The target is an HNH nuclease domain-containing protein from Undibacterium, possibly a single domain of it.

Target sequence: MSGNDPDVCRKDQCGAWICRKYYGNRESQYGWEIDHIKPESEEGGDELSNLRPLQWENNARKQEGRLTCPVTASGKNNISSN

Starting minibinder sequence: MSEREMRELLALLPAAMGLSFSENEMLRIVKKSPRLRRIMRKMVRELRKAMKKGENPSKEFDRLMDEFERELKK

This is the structural model for those sequences.
């Protein structure tokens, strides 16, 4: 595999697929963002220990910093519990 | 860059987790490579810029992830 394989993927804390090439891409099911574990509104800082990668929908649908995890992996795809 | 910071950054990188190396193997490799550590320092800088603005990290962060993977595979 060359160094720019778009299919390099892992699971976020909710168990959803996130793929390297879709960083910051909310148009892909594999899009992901960096999230504060302790929210800024609760004076959470930017230290690396307070950051986590999350699939973009899992990130957007948190409740007061708490993961609700609507998106999880199924096979090679993600599924949403809408 | 401390060992703790290295571990924390590696946990954020999907590319690092998609390779056949374990986290401990990755840490050993990074500790032995000044070039990889330099790339990691740049990634931390870009992350802090983005987090300070409340935004996702820049395209430069994305490019640095690609550079990290290429260097790691050498």
């Amino acid at each position: 595999m060359s160094g720019n394989d778009p299919d390099v993927c892992r699971k976020d804390q909710c168990g959803a697929w996130i793929c390297r090439k879709y960083y910051g891409n909310r148009e892909s099911q594999y899009g992901w963002e960096i999230d504060h574990i302790k929210p800024e509104s609760e004076e959470g800082g930017d230290e690396l220990s307070n950051l986590r990668p999350l699939q973009w929908e899992n990130n957007a649908r948190k409740q007061e910093g708490r993961l609700t995890c609507p998106v999880t992996a199924s096979g090679k795809n993600n599924i949403s519990s809408n | 860059m401390s060992e703790r910071e290295m571990r924390e950054l590696l946990a954020l990188l999907p590319a690092a987790m998609g390779l056949s190396f374990s986290e401990n193997e990755m840490l050993r490799i990074v500790k032995k490579s000044p070039r990889l550590r330099r790339i990691m320092r740049k990634m931390v800088r870009e992350l802090r810029k983005a987090m300070k603005k409340g935004e996702n990290p820049s395209k430069e962060f994305d490019r640095l992830m690609d550079e990290f993977e290429r260097e790691l595979k050498k």

All structures and effects on binding described here are a prediction model's estimates, presumably reasonable but never measured.

The first mutant changes the binder with E8I in helix 1 and V44I in helix 3, and its predicted affinity is lower. E8 originally rests against the target's L48 and S49, while V44 only grazes L48. The mutant cannot be placed reliably on the target, so its contacts offer no explanation. The starting sequence remains the working design.

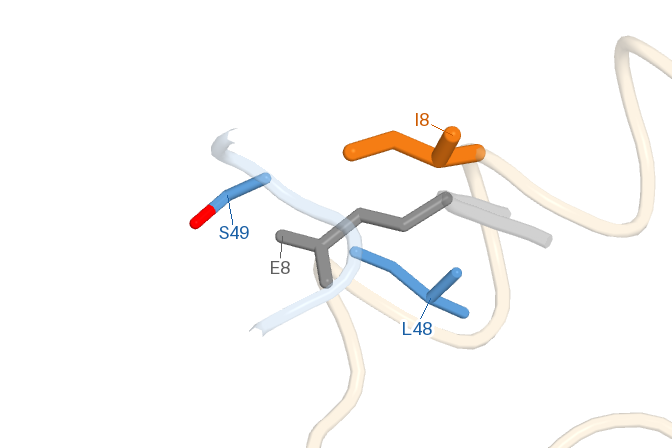
E8I beside target L48 and S49, with the old side chain in gray, the new one in orange and the target's residues in blue. In every panel, a dashed line is a polar contact in that particular model; only those that persist from model to model count as bonds in the text.

Pairing E8P with the loop change S58V is expected to reduce affinity. Before the change, S58 only brushes target Y23; afterward, the binder's position is uncertain. Proline lacks the backbone NH that a helix needs, so it may distort helix 1 where E8 met target L48 and S49. Neither change is kept.

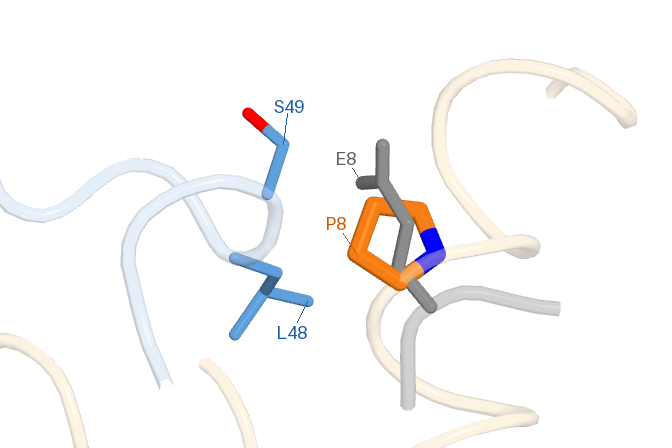
E8P, shown with target L48 and S49.

With the loop changes G18P and N56Q, predicted binding is much stronger. N56 lay against target E33 alone, whereas Q56, one methylene longer, also reaches target I34 and hydrogen bonds to its backbone. P18 makes no consistent contact here, though it may stiffen a loop that glycine left flexible. In binder helix 4, D62 gains a salt bridge and a backbone hydrogen bond with target R20, M65 settles against that arginine, and E69 loses its salt bridge to it. Either change could be responsible, and both enter the working design.

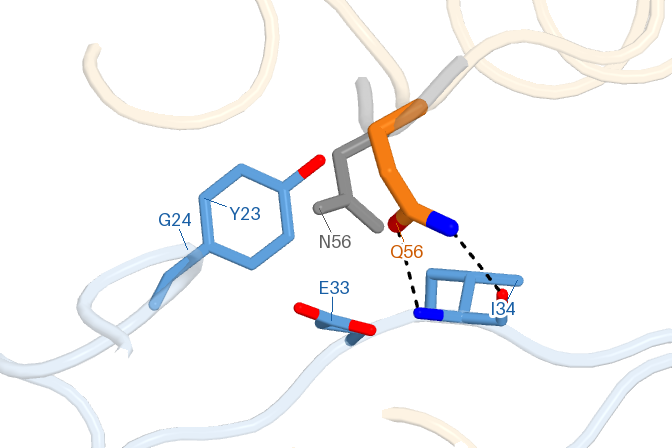
N56Q among target Y23, G24, E33 and I34.

L9W in helix 1 with L47S in helix 3 is predicted to be very damaging. L9 had only a glancing contact with target L48, but L47 sat against the hydrophobic target residue I34. No dependable pose emerges for the mutant. A small, polar serine would probably cover I34 poorly, and the bulky tryptophan may add trouble of its own. The pair is dropped.

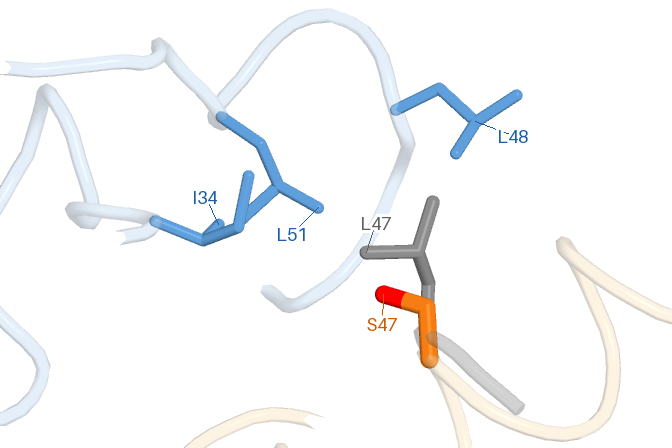
L47S laid onto the earlier design's pose, near target I34, L48 and L51.

The next mutant carries L9M and D66Q, and its predicted affinity is far lower. D66, in helix 4, formed a salt bridge with target R20, which neutral glutamine cannot reproduce. That is a plausible cause, but the new arrangement is unresolved, and replacing L9 near target L48 may also matter. The working design stays as it is.

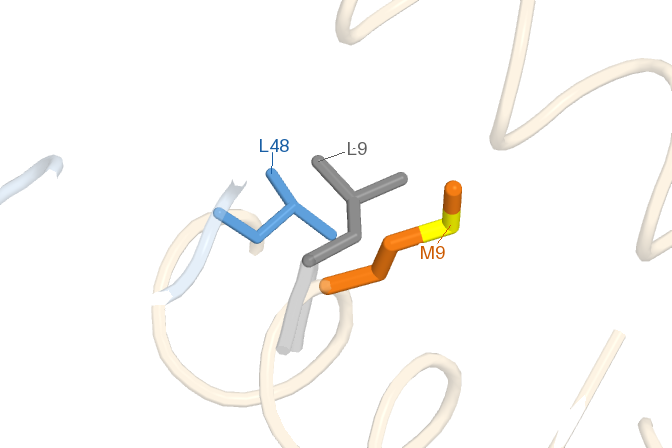
L9M next to target L48.

Together, V44L and Q56P are predicted to destabilize the complex greatly. In the working design, V44 leans on target L48, and Q56 lies along target E33 and I34. Although the mutant has no trustworthy pose, proline could not donate a hydrogen bond to the I34 backbone as glutamine can, and it might bend the loop as well. Both changes are set aside.

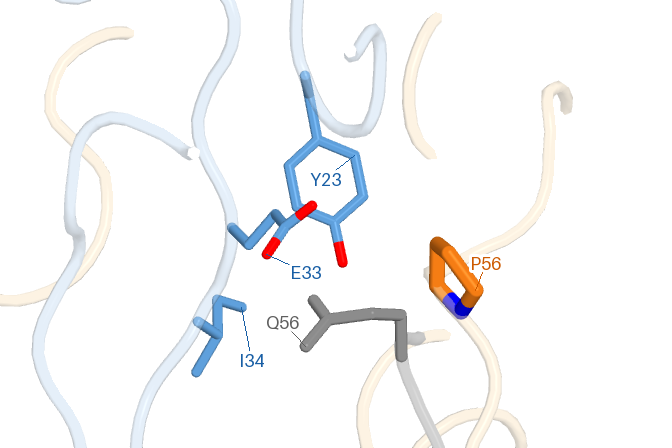
Q56P with target Y23, E33 and I34.

K52H in helix 3 and M65Q in helix 4 give weaker predicted binding. H52 gains a hydrogen bond to target D46, which the lysine hardly reached. However, M65 spanned target R20, Y23 and W32, and Q65 retains only W32, while binder D62 loses its bonds to R20. A polar amide seems a poorer fit than methionine for this largely aromatic patch, and the mutant is not carried forward.

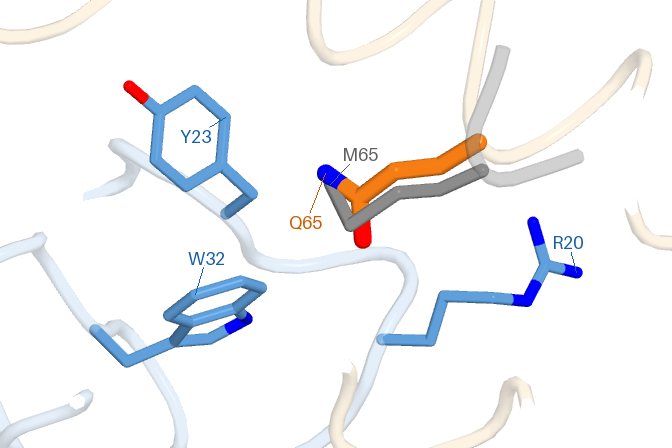
M65Q beside target R20, Y23 and W32.

Combining P14W in helix 1 with S58G in the loop before helix 4 is expected to enhance affinity. P14 touched target R10, I18, R20 and W32; W14 instead makes a backbone hydrogen bond to R10, as binder A11 loses its own. Binder A15 now meets target P53, and A16 meets both W32 and P53. This suggests that removing the proline lets the end of the helix reseat, with the tryptophan ring itself contributing little. G58 skims target Y23 as serine did, while binder P57 stops packing against it. The two effects cannot be separated, and both changes join the working design.

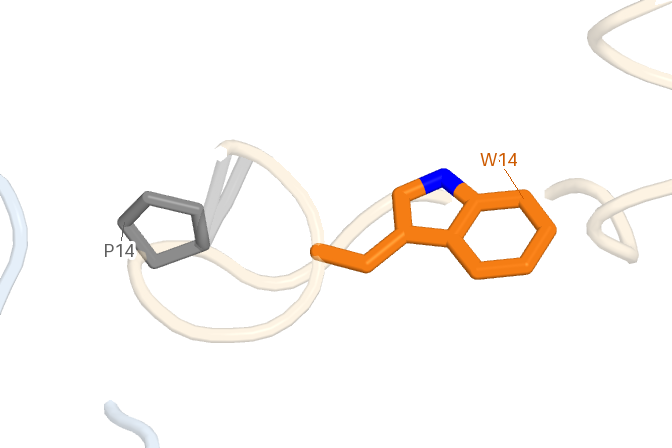
P14W with the old binder laid onto the new pose and no target residue close enough to draw.

For E5G with D66N, predicted affinity is much lower. E5, early in helix 1, scarcely met target L48, whereas D66 paired with target R20. The mutant's placement is too uncertain to interpret, but glycine tends to loosen helices, and asparagine removes the negative charge just as glutamine did. Neither change is adopted.

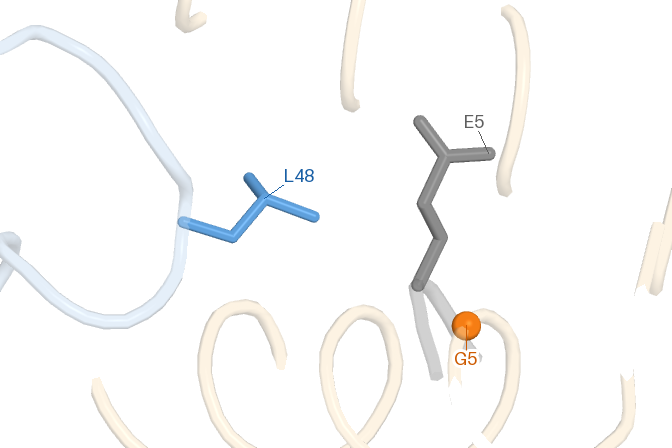
E5G laid onto the earlier design's pose, with target L48.

A16F and P57W are predicted to be highly damaging as a pair. A16 fitted against target W32 and P53, and the loop residue P57 touched target I34 while making a backbone hydrogen bond to target Y23. The model finds no convincing arrangement with the large aromatic rings, perhaps because one or both sites lack room. The working design keeps its alanine and proline.

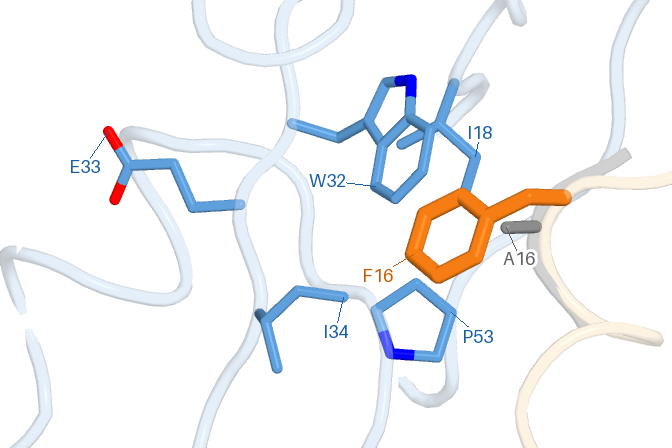
A16F laid onto the earlier design's pose, among target I18, W32, E33, I34 and P53.

Predicted binding is far weaker when W14A accompanies A16N. A14 loses the backbone hydrogen bond to target R10, and N16 contacts target R20 and W32 but no longer P53. The binder's following loop shifts too, with M17 leaving target R20 and P18 leaving target D7 and C9, which it had come to touch in the working design. New contacts, such as binder L19 on target R10, apparently do not compensate, and the mutant is discarded.

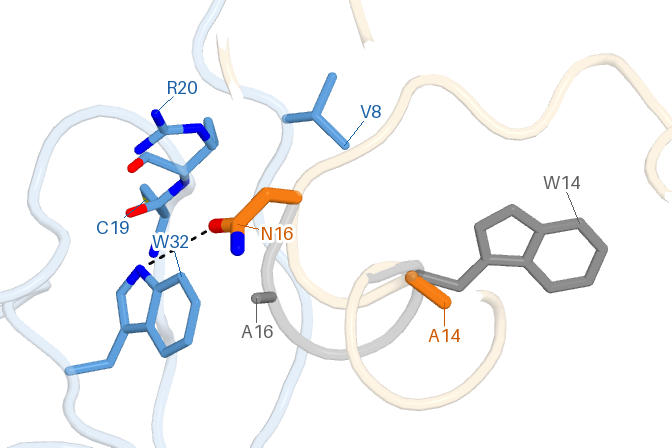
A16N and W14A with the old binder laid onto the new pose, near target V8, C19, R20 and W32.

In helix 4, F61Y plus M65F is expected to reduce affinity sharply. F61 lay against target Y23, and M65 extended across target R20, Y23 and W32. Without a reliable pose, the cause is open: a rigid ring may fit less well than flexible methionine, or the added hydroxyl at position 61 may lack a partner. Neither is retained.

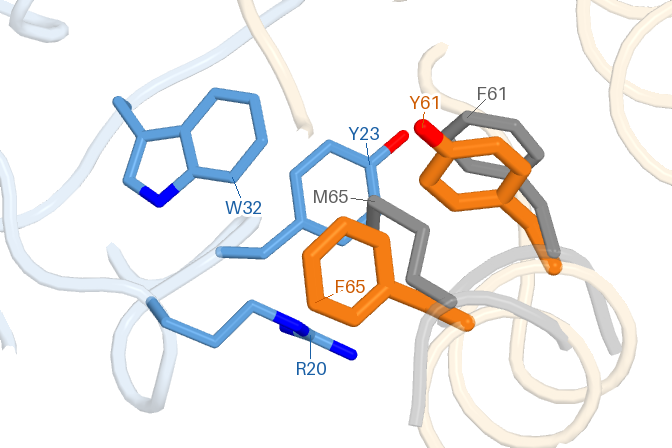
M65F and F61Y laid onto the earlier design's pose, beside target R20, Y23 and W32.

The mutant with W14E and A16D is predicted to destabilize the complex severely. E14 forms a salt bridge with target R10 in place of the backbone hydrogen bond. D16, however, gives up target W32 and P53 and only grazes R20, and binder P18 comes away from target D7, V8 and C9. Burying a carboxylate against nonpolar rings is costly, which may explain a shift that the new salt bridge fails to repay. The working design is unchanged.

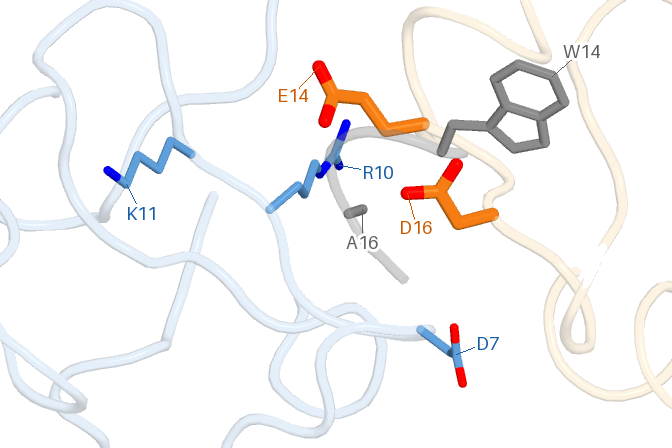
A16D and W14E with the old binder laid onto the new pose, near target D7, R10 and K11.

When A16D comes with L12M instead, predicted affinity is lower than the working design's. L12, in helix 1, covered target I34, L51 and R52; M12 keeps only L51 and adds a backbone hydrogen bond to target R10, while binder W14 loses its own. D16 again leaves target W32 and P53, supporting the idea that this patch disfavors an acid. This pair is also left behind.

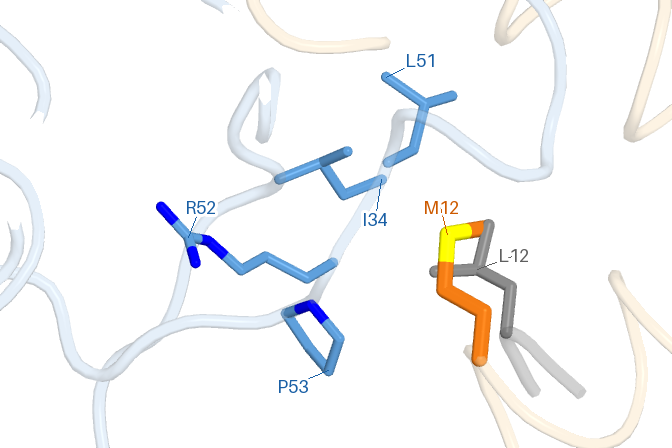
L12M with target I34, L51, R52 and P53.

E5L together with D62E makes predicted binding much weaker. L5 gains real contact with target L48, but E62 keeps only target Y23, losing the salt bridge and backbone hydrogen bond that aspartate made with target R20. Binder M65 also leaves R20, and W14 loses its bond to target R10. Since glutamate preserves the charge, side-chain length may matter at position 62, though E5L could share the blame. Both are dropped.

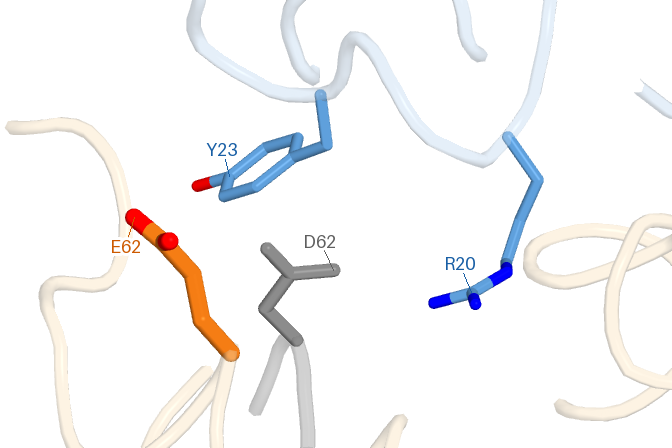
D62E beside target R20 and Y23.

Introducing E8Q and M51A is expected to reduce affinity greatly. Q8 holds the same contacts with target L48 and S49 as E8, so suspicion falls on helix 3. There M51 reached across target I34, H36 and L51, a surface that alanine seems too short to cover. Binder D62 also loses its hold on target R20 and Y23. The changes are not kept.

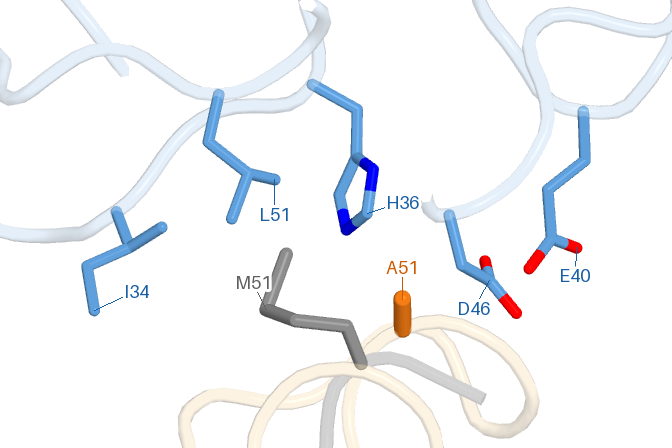
M51A among target I34, H36, E40, D46 and L51.

I29R and V30A, both in helix 2, are predicted to be advantageous. Neither position touches the target consistently before or after, so the contacts do not explain the gain. An effect on the binder's own fold or surface is possible. Both changes pass into the working design.

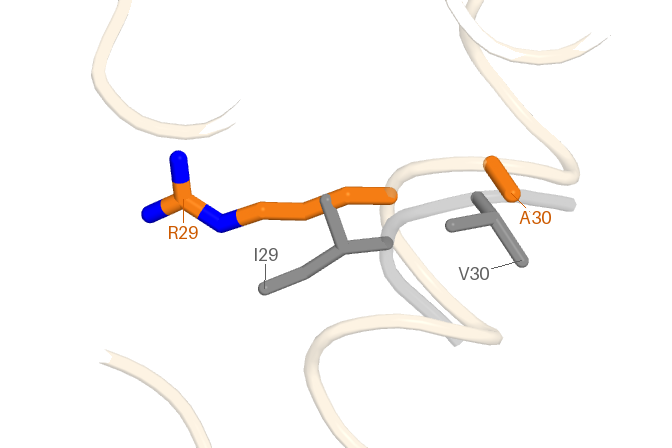
I29R and V30A, with no target residue near enough to draw.

With M51R and Q56P, predicted affinity is far lower. M51 lay over target I34, D35, H36 and L51, and Q56 bonded to the backbone of target I34. The mutant cannot be positioned with confidence, but it puts a charge at a partly hydrophobic site and again removes the glutamine, so either change could be costly. Neither goes forward.

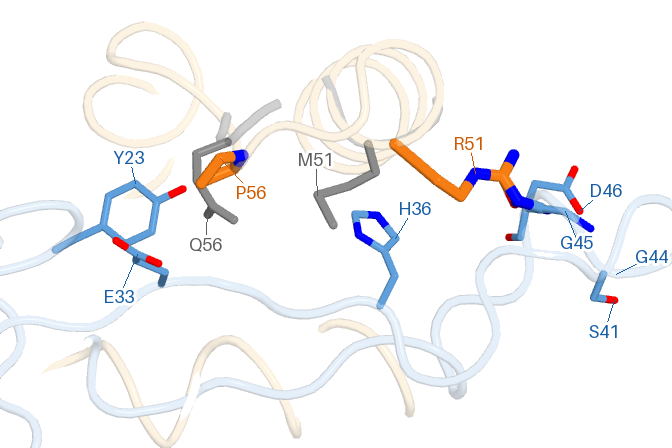
M51R and Q56P near target Y23, E33, H36 and D46.

A16L with R48K is predicted to be strongly damaging. L16 still touches target W32 and P53, and K48, in helix 3, brushes target D46 as lightly as arginine did. Binder M17 trades its contact with target R20 for a backbone hydrogen bond to target R10, and binder P18 leaves R10. Leucine's bulk may displace this loop, although such modest shifts do not fully explain so large a loss. The mutant is set aside.

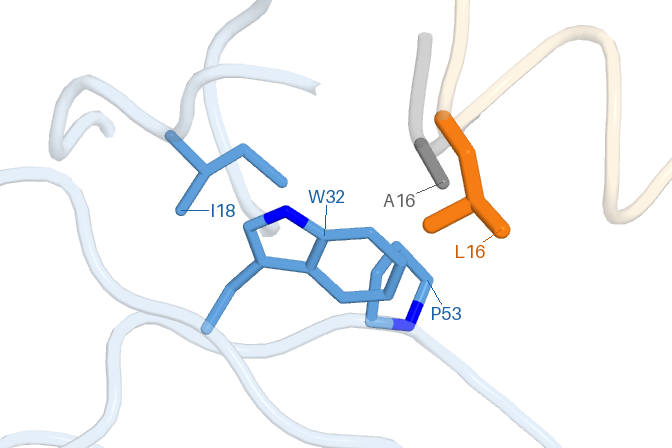
A16L beside target I18, W32 and P53.

The best design overall carries P14W, G18P, I29R, V30A, N56Q and S58G. Its interface is modelled with confidence, and its predicted binding is much stronger than that of the starting design.

Final sequence: MSEREMRELLALLWAAMPLSFSENEMLRRAKKSPRLRRIMRKMVRELRKAMKKGEQPGKEFDRLMDEFERELKK

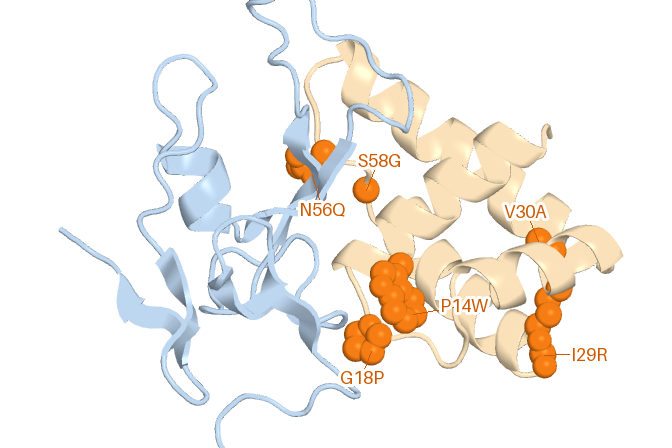
The whole final complex, with the target in pale blue, the binder in pale orange and the side chains that differ from the start as orange spheres.

Because the changes came in pairs, what this target wants at any single position is an inference. The predictions favor hydrophobic side chains at binder L12, V44, L47 and M51 to cover the target surface around I34, H36, L48 and L51, with binder E8 alongside target L48 and S49. They favor glutamine at binder position 56, long enough to hydrogen bond to the backbone of target I34, followed by P57 and G58. In helix 4, F61 and the flexible M65 suit the target's Y23 and W32 patch, while the short acids D62 and D66 pair with target R20. Near the end of helix 1, the preferred arrangement has W14 making a backbone hydrogen bond to target R10, small alanines at 15 and 16 against the target's W32 and P53 surface, and P18 along target P6 through R10. R29 and A30 are favored as a pair without any lasting target contact.

The predictions argue against larger or charged residues at binder position 16, small or polar replacements at 47 and 51, proline at 8 or 56, glutamine or phenylalanine at 65, a longer acid at 62 and a neutral amide at 66. They also suggest that a new hydrogen bond or salt bridge is seldom worth the loss of established packing.